The target was a bacteriocin immunity protein from Loigolactobacillus.

Target sequence: MMTKQVKVQQLELLTKWALADPAINTDVELVTLLREIQVAAVKGQLFYDDRQQFQPLVSRYTRQHQMRTPTVLTKLLALVRTPRAWSGL

Starting minibinder sequence: HSREEELRELREKFRIILKILRRIKKRLSEEDAEALEAIIEFFEDDMKEPEDPRELKRAMRSFFRQLMEIFPGDEDLVEIVRRLYRYFIA

All structures and binding outcomes described here were predicted by computation, and none has been measured.

The first step changed F to I at position 42, in the binder's second helix, and the variant showed reduced predicted binding. Neither it nor the starting design could be placed reliably on the target, so no contact explained the difference. The starting design remained the parent, the best design so far and the one on which the next substitution was made.

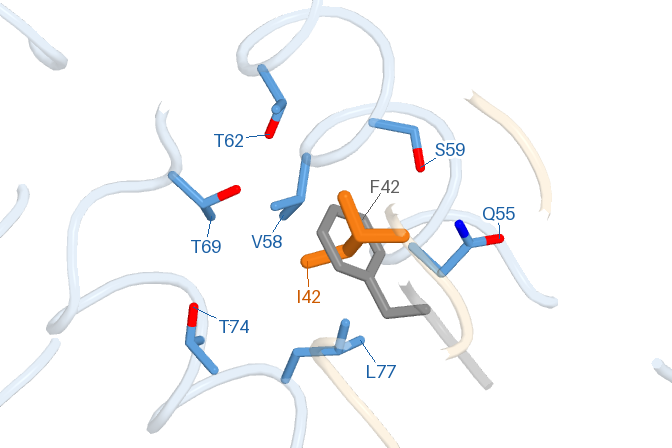
Close-up of F to I at binder position 42 with target V58, S59 and L77 among the residues drawn, showing the old side chain in gray, the new one in orange and target residues in blue. Dashes in these pictures mark polar contacts in a single prediction; only those that persist from model to model count as bonds in the text.

Changing E to L at position 31, also in the second helix, probably left the binder holding the target less tightly. The substitution traded a negative charge for a hydrophobic side chain, but the binding arrangement was uncertain both before and after, and the cause was unclear. The parent was kept.

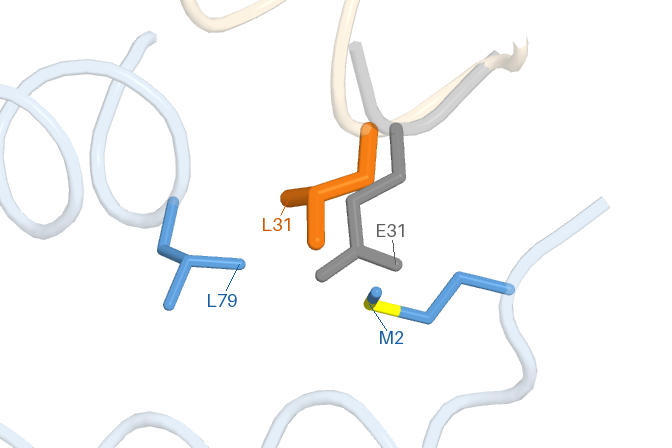
Close-up of E to L at binder position 31, with the old binder laid onto the new pose and target M2 and L79 drawn.

When A to L at position 59 was tried, in the third helix, modelled binding rose. The binder now took up a defined position, with L59 resting against M67 in a target loop. Leucine reaches farther than alanine, and its hydrophobic contact with the methionine plausibly helped anchor the complex. This variant became the parent.

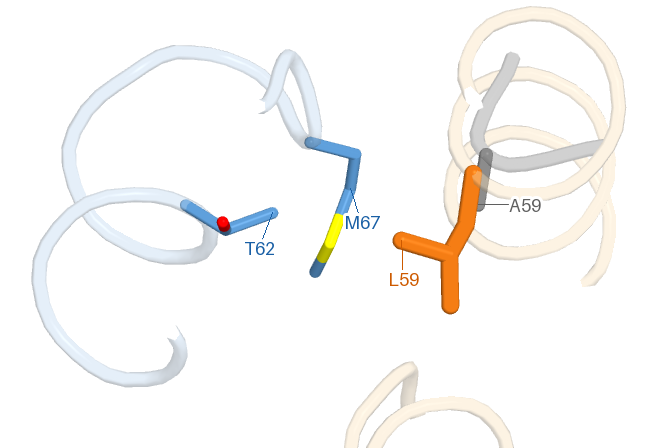
Close-up of A to L at binder position 59, with target T62 and M67.

The prediction for E to A at position 34, in the second helix, placed it below the parent. E34 had only grazed target R81, yet with alanine the binder no longer had a dependable position. A loose attraction between glutamate and arginine may have contributed, although so faint a contact was a weak explanation. E34 was retained.

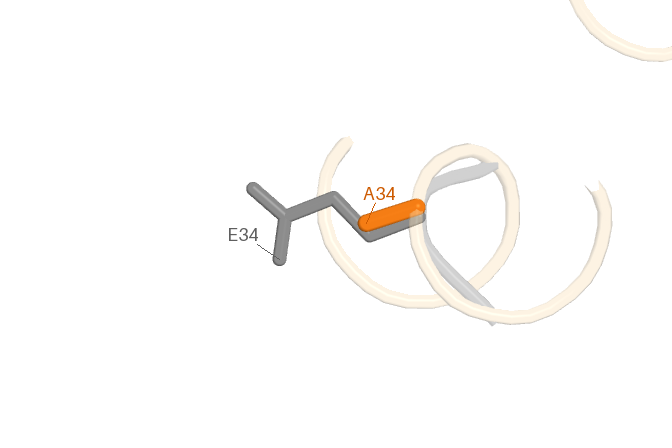
Close-up of E to A at binder position 34, with no target residue near enough to be drawn.

With E to I at position 55, in the third helix, the modelled complex weakened. E55 had lain against target M67, whereas the variant could not be placed with confidence. Although isoleucine is more hydrophobic, its short, branched shape may have fitted the methionine less well than the flexible stem of glutamate. The substitution was dropped.

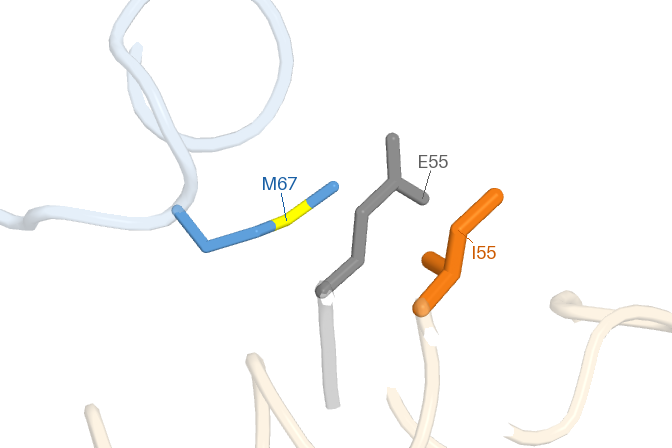
Close-up of E to I at binder position 55, with target M67.

The variant with Q to W at position 66, in the third helix, was predicted to bind much less tightly than the parent. Q66 had touched target T69 and T74, hydrogen bonding to the backbone of the former and to the latter. With tryptophan, no clear binding arrangement remained, presumably because its large ring could not reproduce these polar contacts in the same space. Q66 stayed.

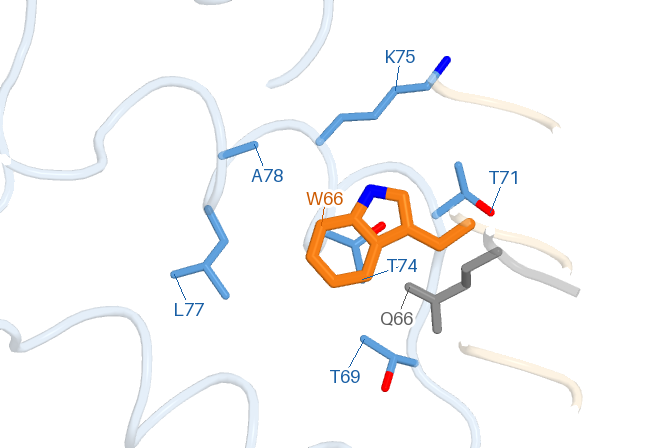
Close-up of Q to W at binder position 66, with target T69, T71, T74 and nearby residues.

The I to V variant at position 70, one helical turn farther along, showed greatly improved predicted binding. I70 had contacted target T71, T74 and K75, while the smaller V70 met only T74. Elsewhere, binder S62 gained a hydrogen bond to the backbone of target M67, and Q66 gained contact and a hydrogen bond with target T71, although F42 lost touch with target T69. Removing one methyl group seemingly let the third helix settle where its polar residues could pair better. The variant became the parent, carrying L59 and V70.

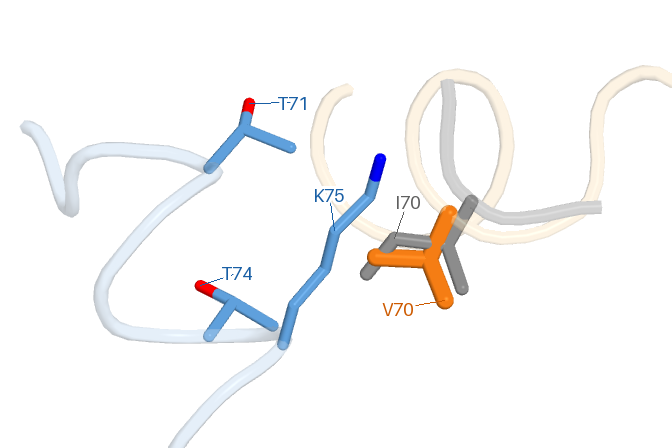
Close-up of I to V at binder position 70, with target T71, T74 and K75.

Changing F to Y at position 43, in the second helix, probably made the binder grip the target less tightly. F43 had merely brushed target T69. Tyrosine formed a hydrogen bond to it, but binder Q66 lost its close packing with the same threonine. The new bond apparently did not repay that disturbance, and F43 was kept.

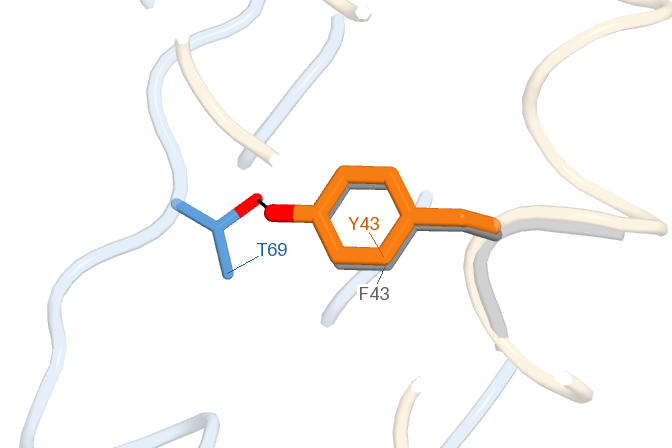
Close-up of F to Y at binder position 43, with target T69.

When E to Q at position 37 was tried, in the same helix, modelled binding dropped. Both side chains made only glancing contact with target R81, but in the variant binder A38 no longer lay against that arginine. Removing a negative charge may have weakened the attraction that held R81 near the helix. The parent was unchanged.

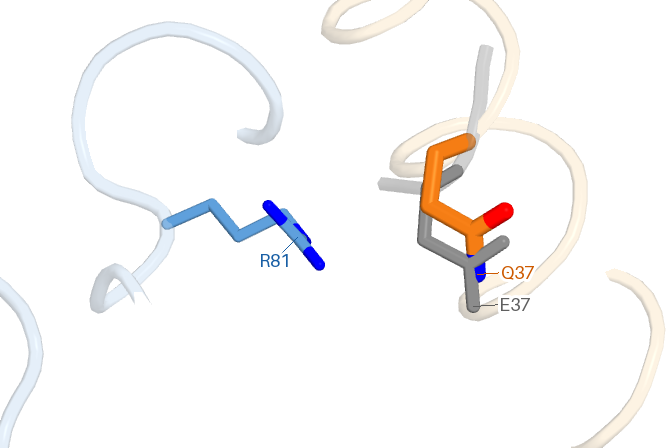
Close-up of E to Q at binder position 37, with target R81.

The prediction for E to W at position 31 placed it far below the parent. E31 had touched target M1 and M2 and hydrogen bonded to the M2 backbone. Tryptophan lost that bond and spread across target M2, K7, A78 and L79. Binder F42 regained contact with target T69, but Q66 lost its packing with T69, and V70 no longer met target T74. The ring may have gained its contacts at the expense of the third helix's fit. E31 was retained.

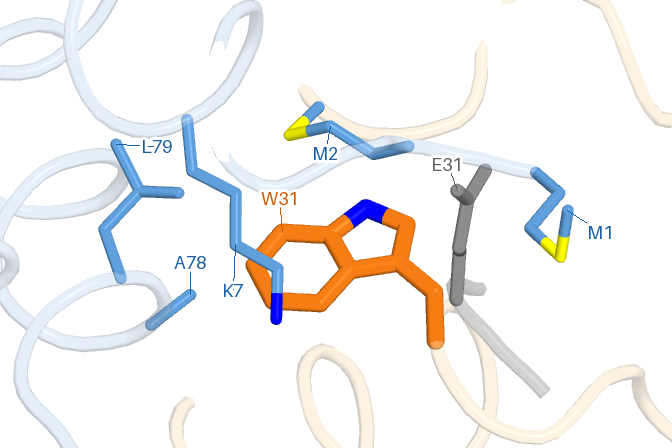
Close-up of E to W at binder position 31, with target M1, M2, K7, A78 and L79.

With F to L at position 42, the modelled complex weakened sharply. F42 had sat against target Q55, V58, S59 and L77, spanning two helices, whereas the leucine variant had no well-defined position. Hydrophobicity alone seemed insufficient here, with the broad, flat ring probably filling the site better. The substitution was discarded.

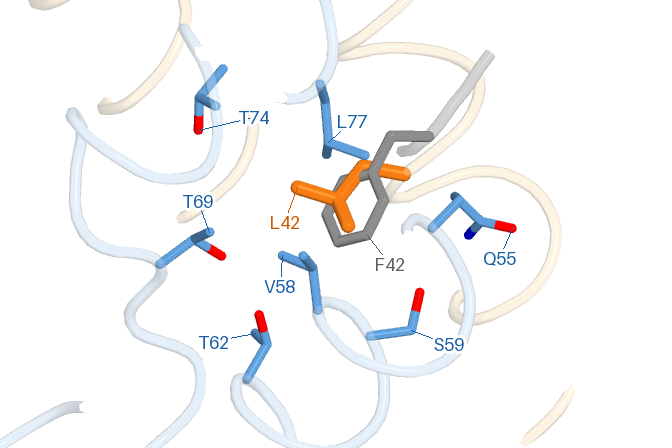
Close-up of F to L at binder position 42, with target Q55, V58, S59, L77 and nearby residues.

The variant with E to R at position 41, in the second helix, was expected to bind much less tightly than the parent. E41 had formed a salt bridge with target R81. After the charge reversal the binder could not be placed reliably, consistent with an attraction having become a repulsion. E41 was kept.

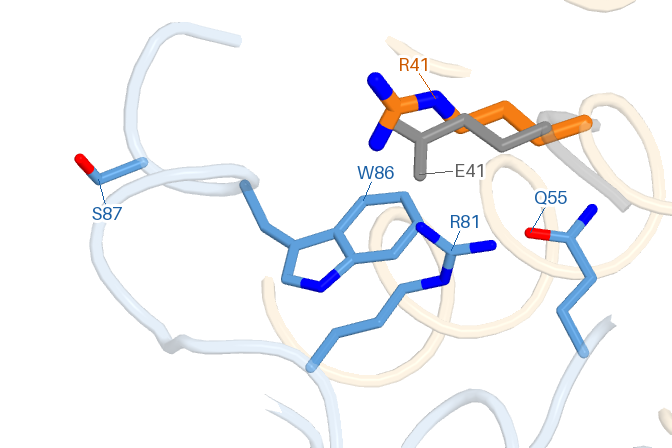
Close-up of E to R at binder position 41, with target Q55, R81, W86 and S87.

The Q to F variant at position 66 showed greatly reduced predicted binding. In this parent, Q66 nestled among target T69, T71 and T74 and hydrogen bonded to all three, to T69 through the backbone. Phenylalanine has no side-chain group able to make those bonds, which likely explained why the binding arrangement became uncertain. It was not carried forward.

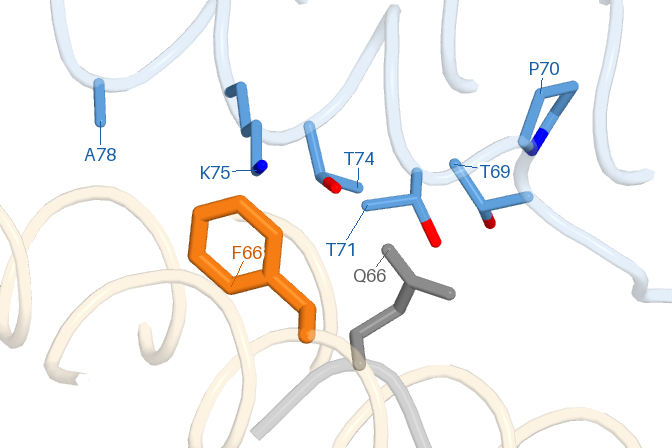
Close-up of Q to F at binder position 66, with target T69, T71, T74 and nearby residues.

Changing S to T at position 2, in the loop at the binder's N terminus, probably left it binding about as tightly as before. Neither residue made a lasting contact with the target, so a conservative change here had little to act on. The parent was kept.

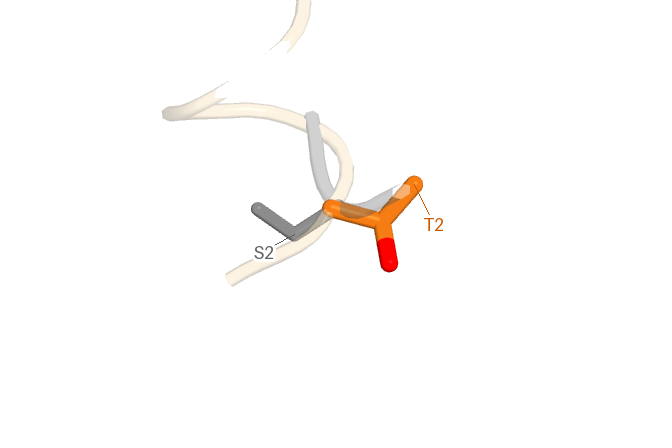
Close-up of S to T at binder position 2, with no target residue near enough to be drawn.

When Q to Y at position 66 was tried, modelled binding fell steeply. The glutamine's bonds to target T69, T71 and T74 again gave way to an unresolved arrangement. Tyrosine can hydrogen bond, but its hydroxyl sits at the end of a rigid ring. Together, the three aromatic substitutions suggested that this site called for a slender, flexible polar side chain. Q66 remained.

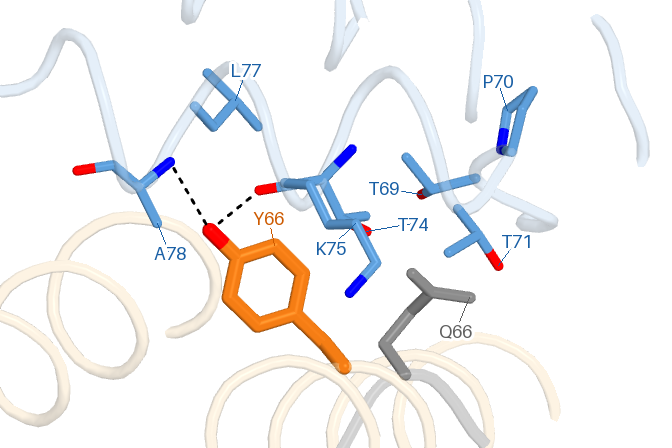
Close-up of Q to Y at binder position 66, with target T69, T71, T74 and nearby residues.

The prediction for A to Y at position 38, in the second helix, placed it far below the parent. A38 had fitted against target A78 and R81, and with tyrosine no trustworthy placement emerged. The helix probably approached the target too closely here to admit a ring. Alanine was retained.

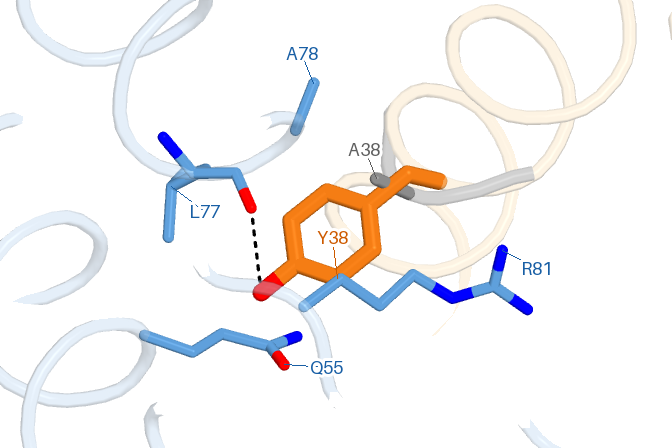
Close-up of A to Y at binder position 38, with target Q55, L77, A78 and R81.

With F to I at position 42, now on the parent carrying L59 and V70, the modelled complex weakened. Isoleucine kept contact with target V58 and L77 and made a backbone hydrogen bond to S59, but lost the ring's packing with Q55 and S59, and the binder shifted. Binder A38 moved from target R81 to L77, E41 gained contact and a backbone hydrogen bond with target Q55, and D46 lost both its contact and its hydrogen bond with target S59. The smaller side chain apparently could not hold the helix in its earlier position. F42 stayed.

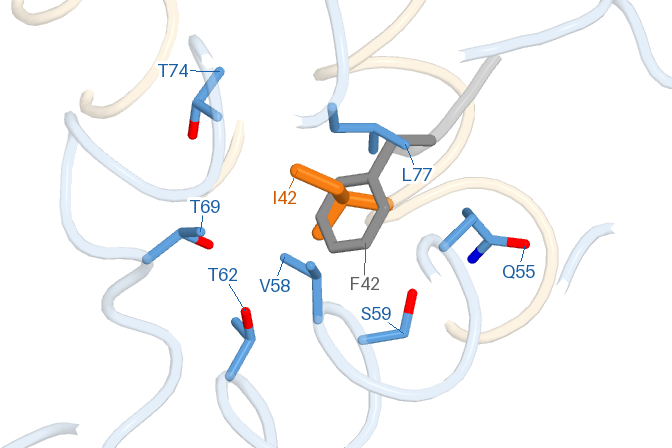
Close-up of F to I at binder position 42, with target Q55, V58, S59, L77 and nearby residues.

The variant with E to K at position 49, in the second helix, was predicted to bind more tightly than the parent. E49 had lain against target R63 and formed a salt bridge with it. K49 instead hydrogen bonded to target S59, despite bringing a positive charge near R63, and binder D46 took over the salt bridge. The new bond and the exchange of partners appeared to outweigh the repulsion. This variant became the parent.

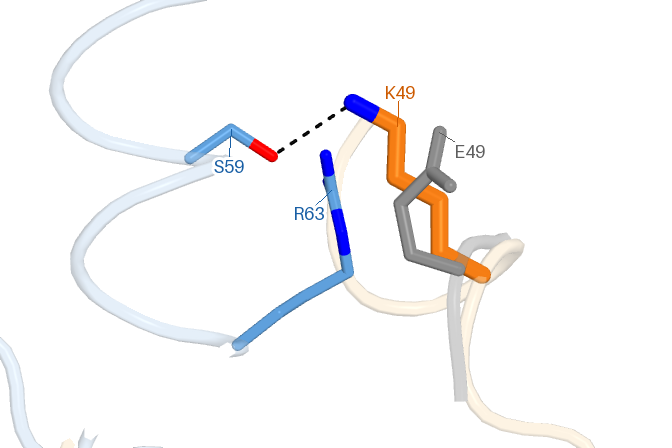
Close-up of E to K at binder position 49, with target S59 and R63.

The F to Y variant at position 42 showed greatly reduced predicted binding. F42 had rested on target V58, S59 and L77, and adding a single hydroxyl left the binder without a credible position. The site may have lacked room or a bonding partner for that group. As with leucine and isoleucine, the parent was kept.

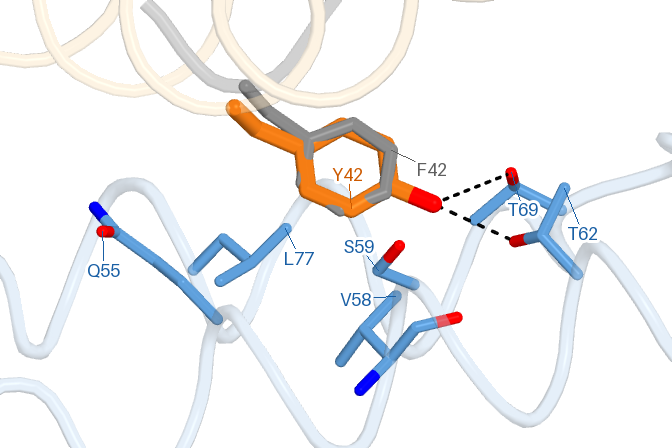
Close-up of F to Y at binder position 42, with target V58, S59, L77 and nearby residues.

The best design overall carried A to L at position 59, I to V at position 70 and E to K at position 49. It was predicted to bind far better than the starting design, and its interface was modelled with confidence.

Final sequence: HSREEELRELREKFRIILKILRRIKKRLSEEDAEALEAIIEFFEDDMKKPEDPRELKRLMRSFFRQLMEVFPGDEDLVEIVRRLYRYFIA

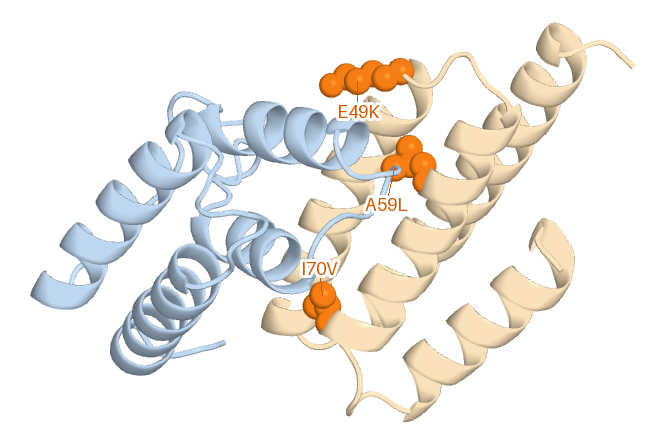
The whole final complex, with the target in pale blue, the binder in pale orange and the side chains that differ from the start as orange spheres.

The predictions favored a binder that met this target with its second and third helices. On the second, they favored phenylalanine at 42 against target V58, S59 and L77, a small residue at 38 against A78 and R81, and glutamate at 41 to pair with R81. Glutamates were also preferred at 31, beside target M2, and at 34 and 37, near R81. Lysine at 49 bonded to target S59, with aspartate at 46 engaging both S59 and R63.

On the third helix, the predictions favored leucine at 59, which joined binder P50, E55 and R58 around target M67. Glutamine at 66 was favored for its hydrogen bonds to target T69, T71 and T74, as was a compact valine at 70 against T74. Binder S62 and E69 added hydrogen bonds in this region but were not varied.

The predictions disfavored aromatic rings at binder positions 31, 38 and 66, tyrosine at 43, isoleucine at 55, every replacement tried for F42, and loss or reversal of negative charge near target R81. Overall, close fit and well-placed polar partners counted for more than added bulk or extra contacts at a single position.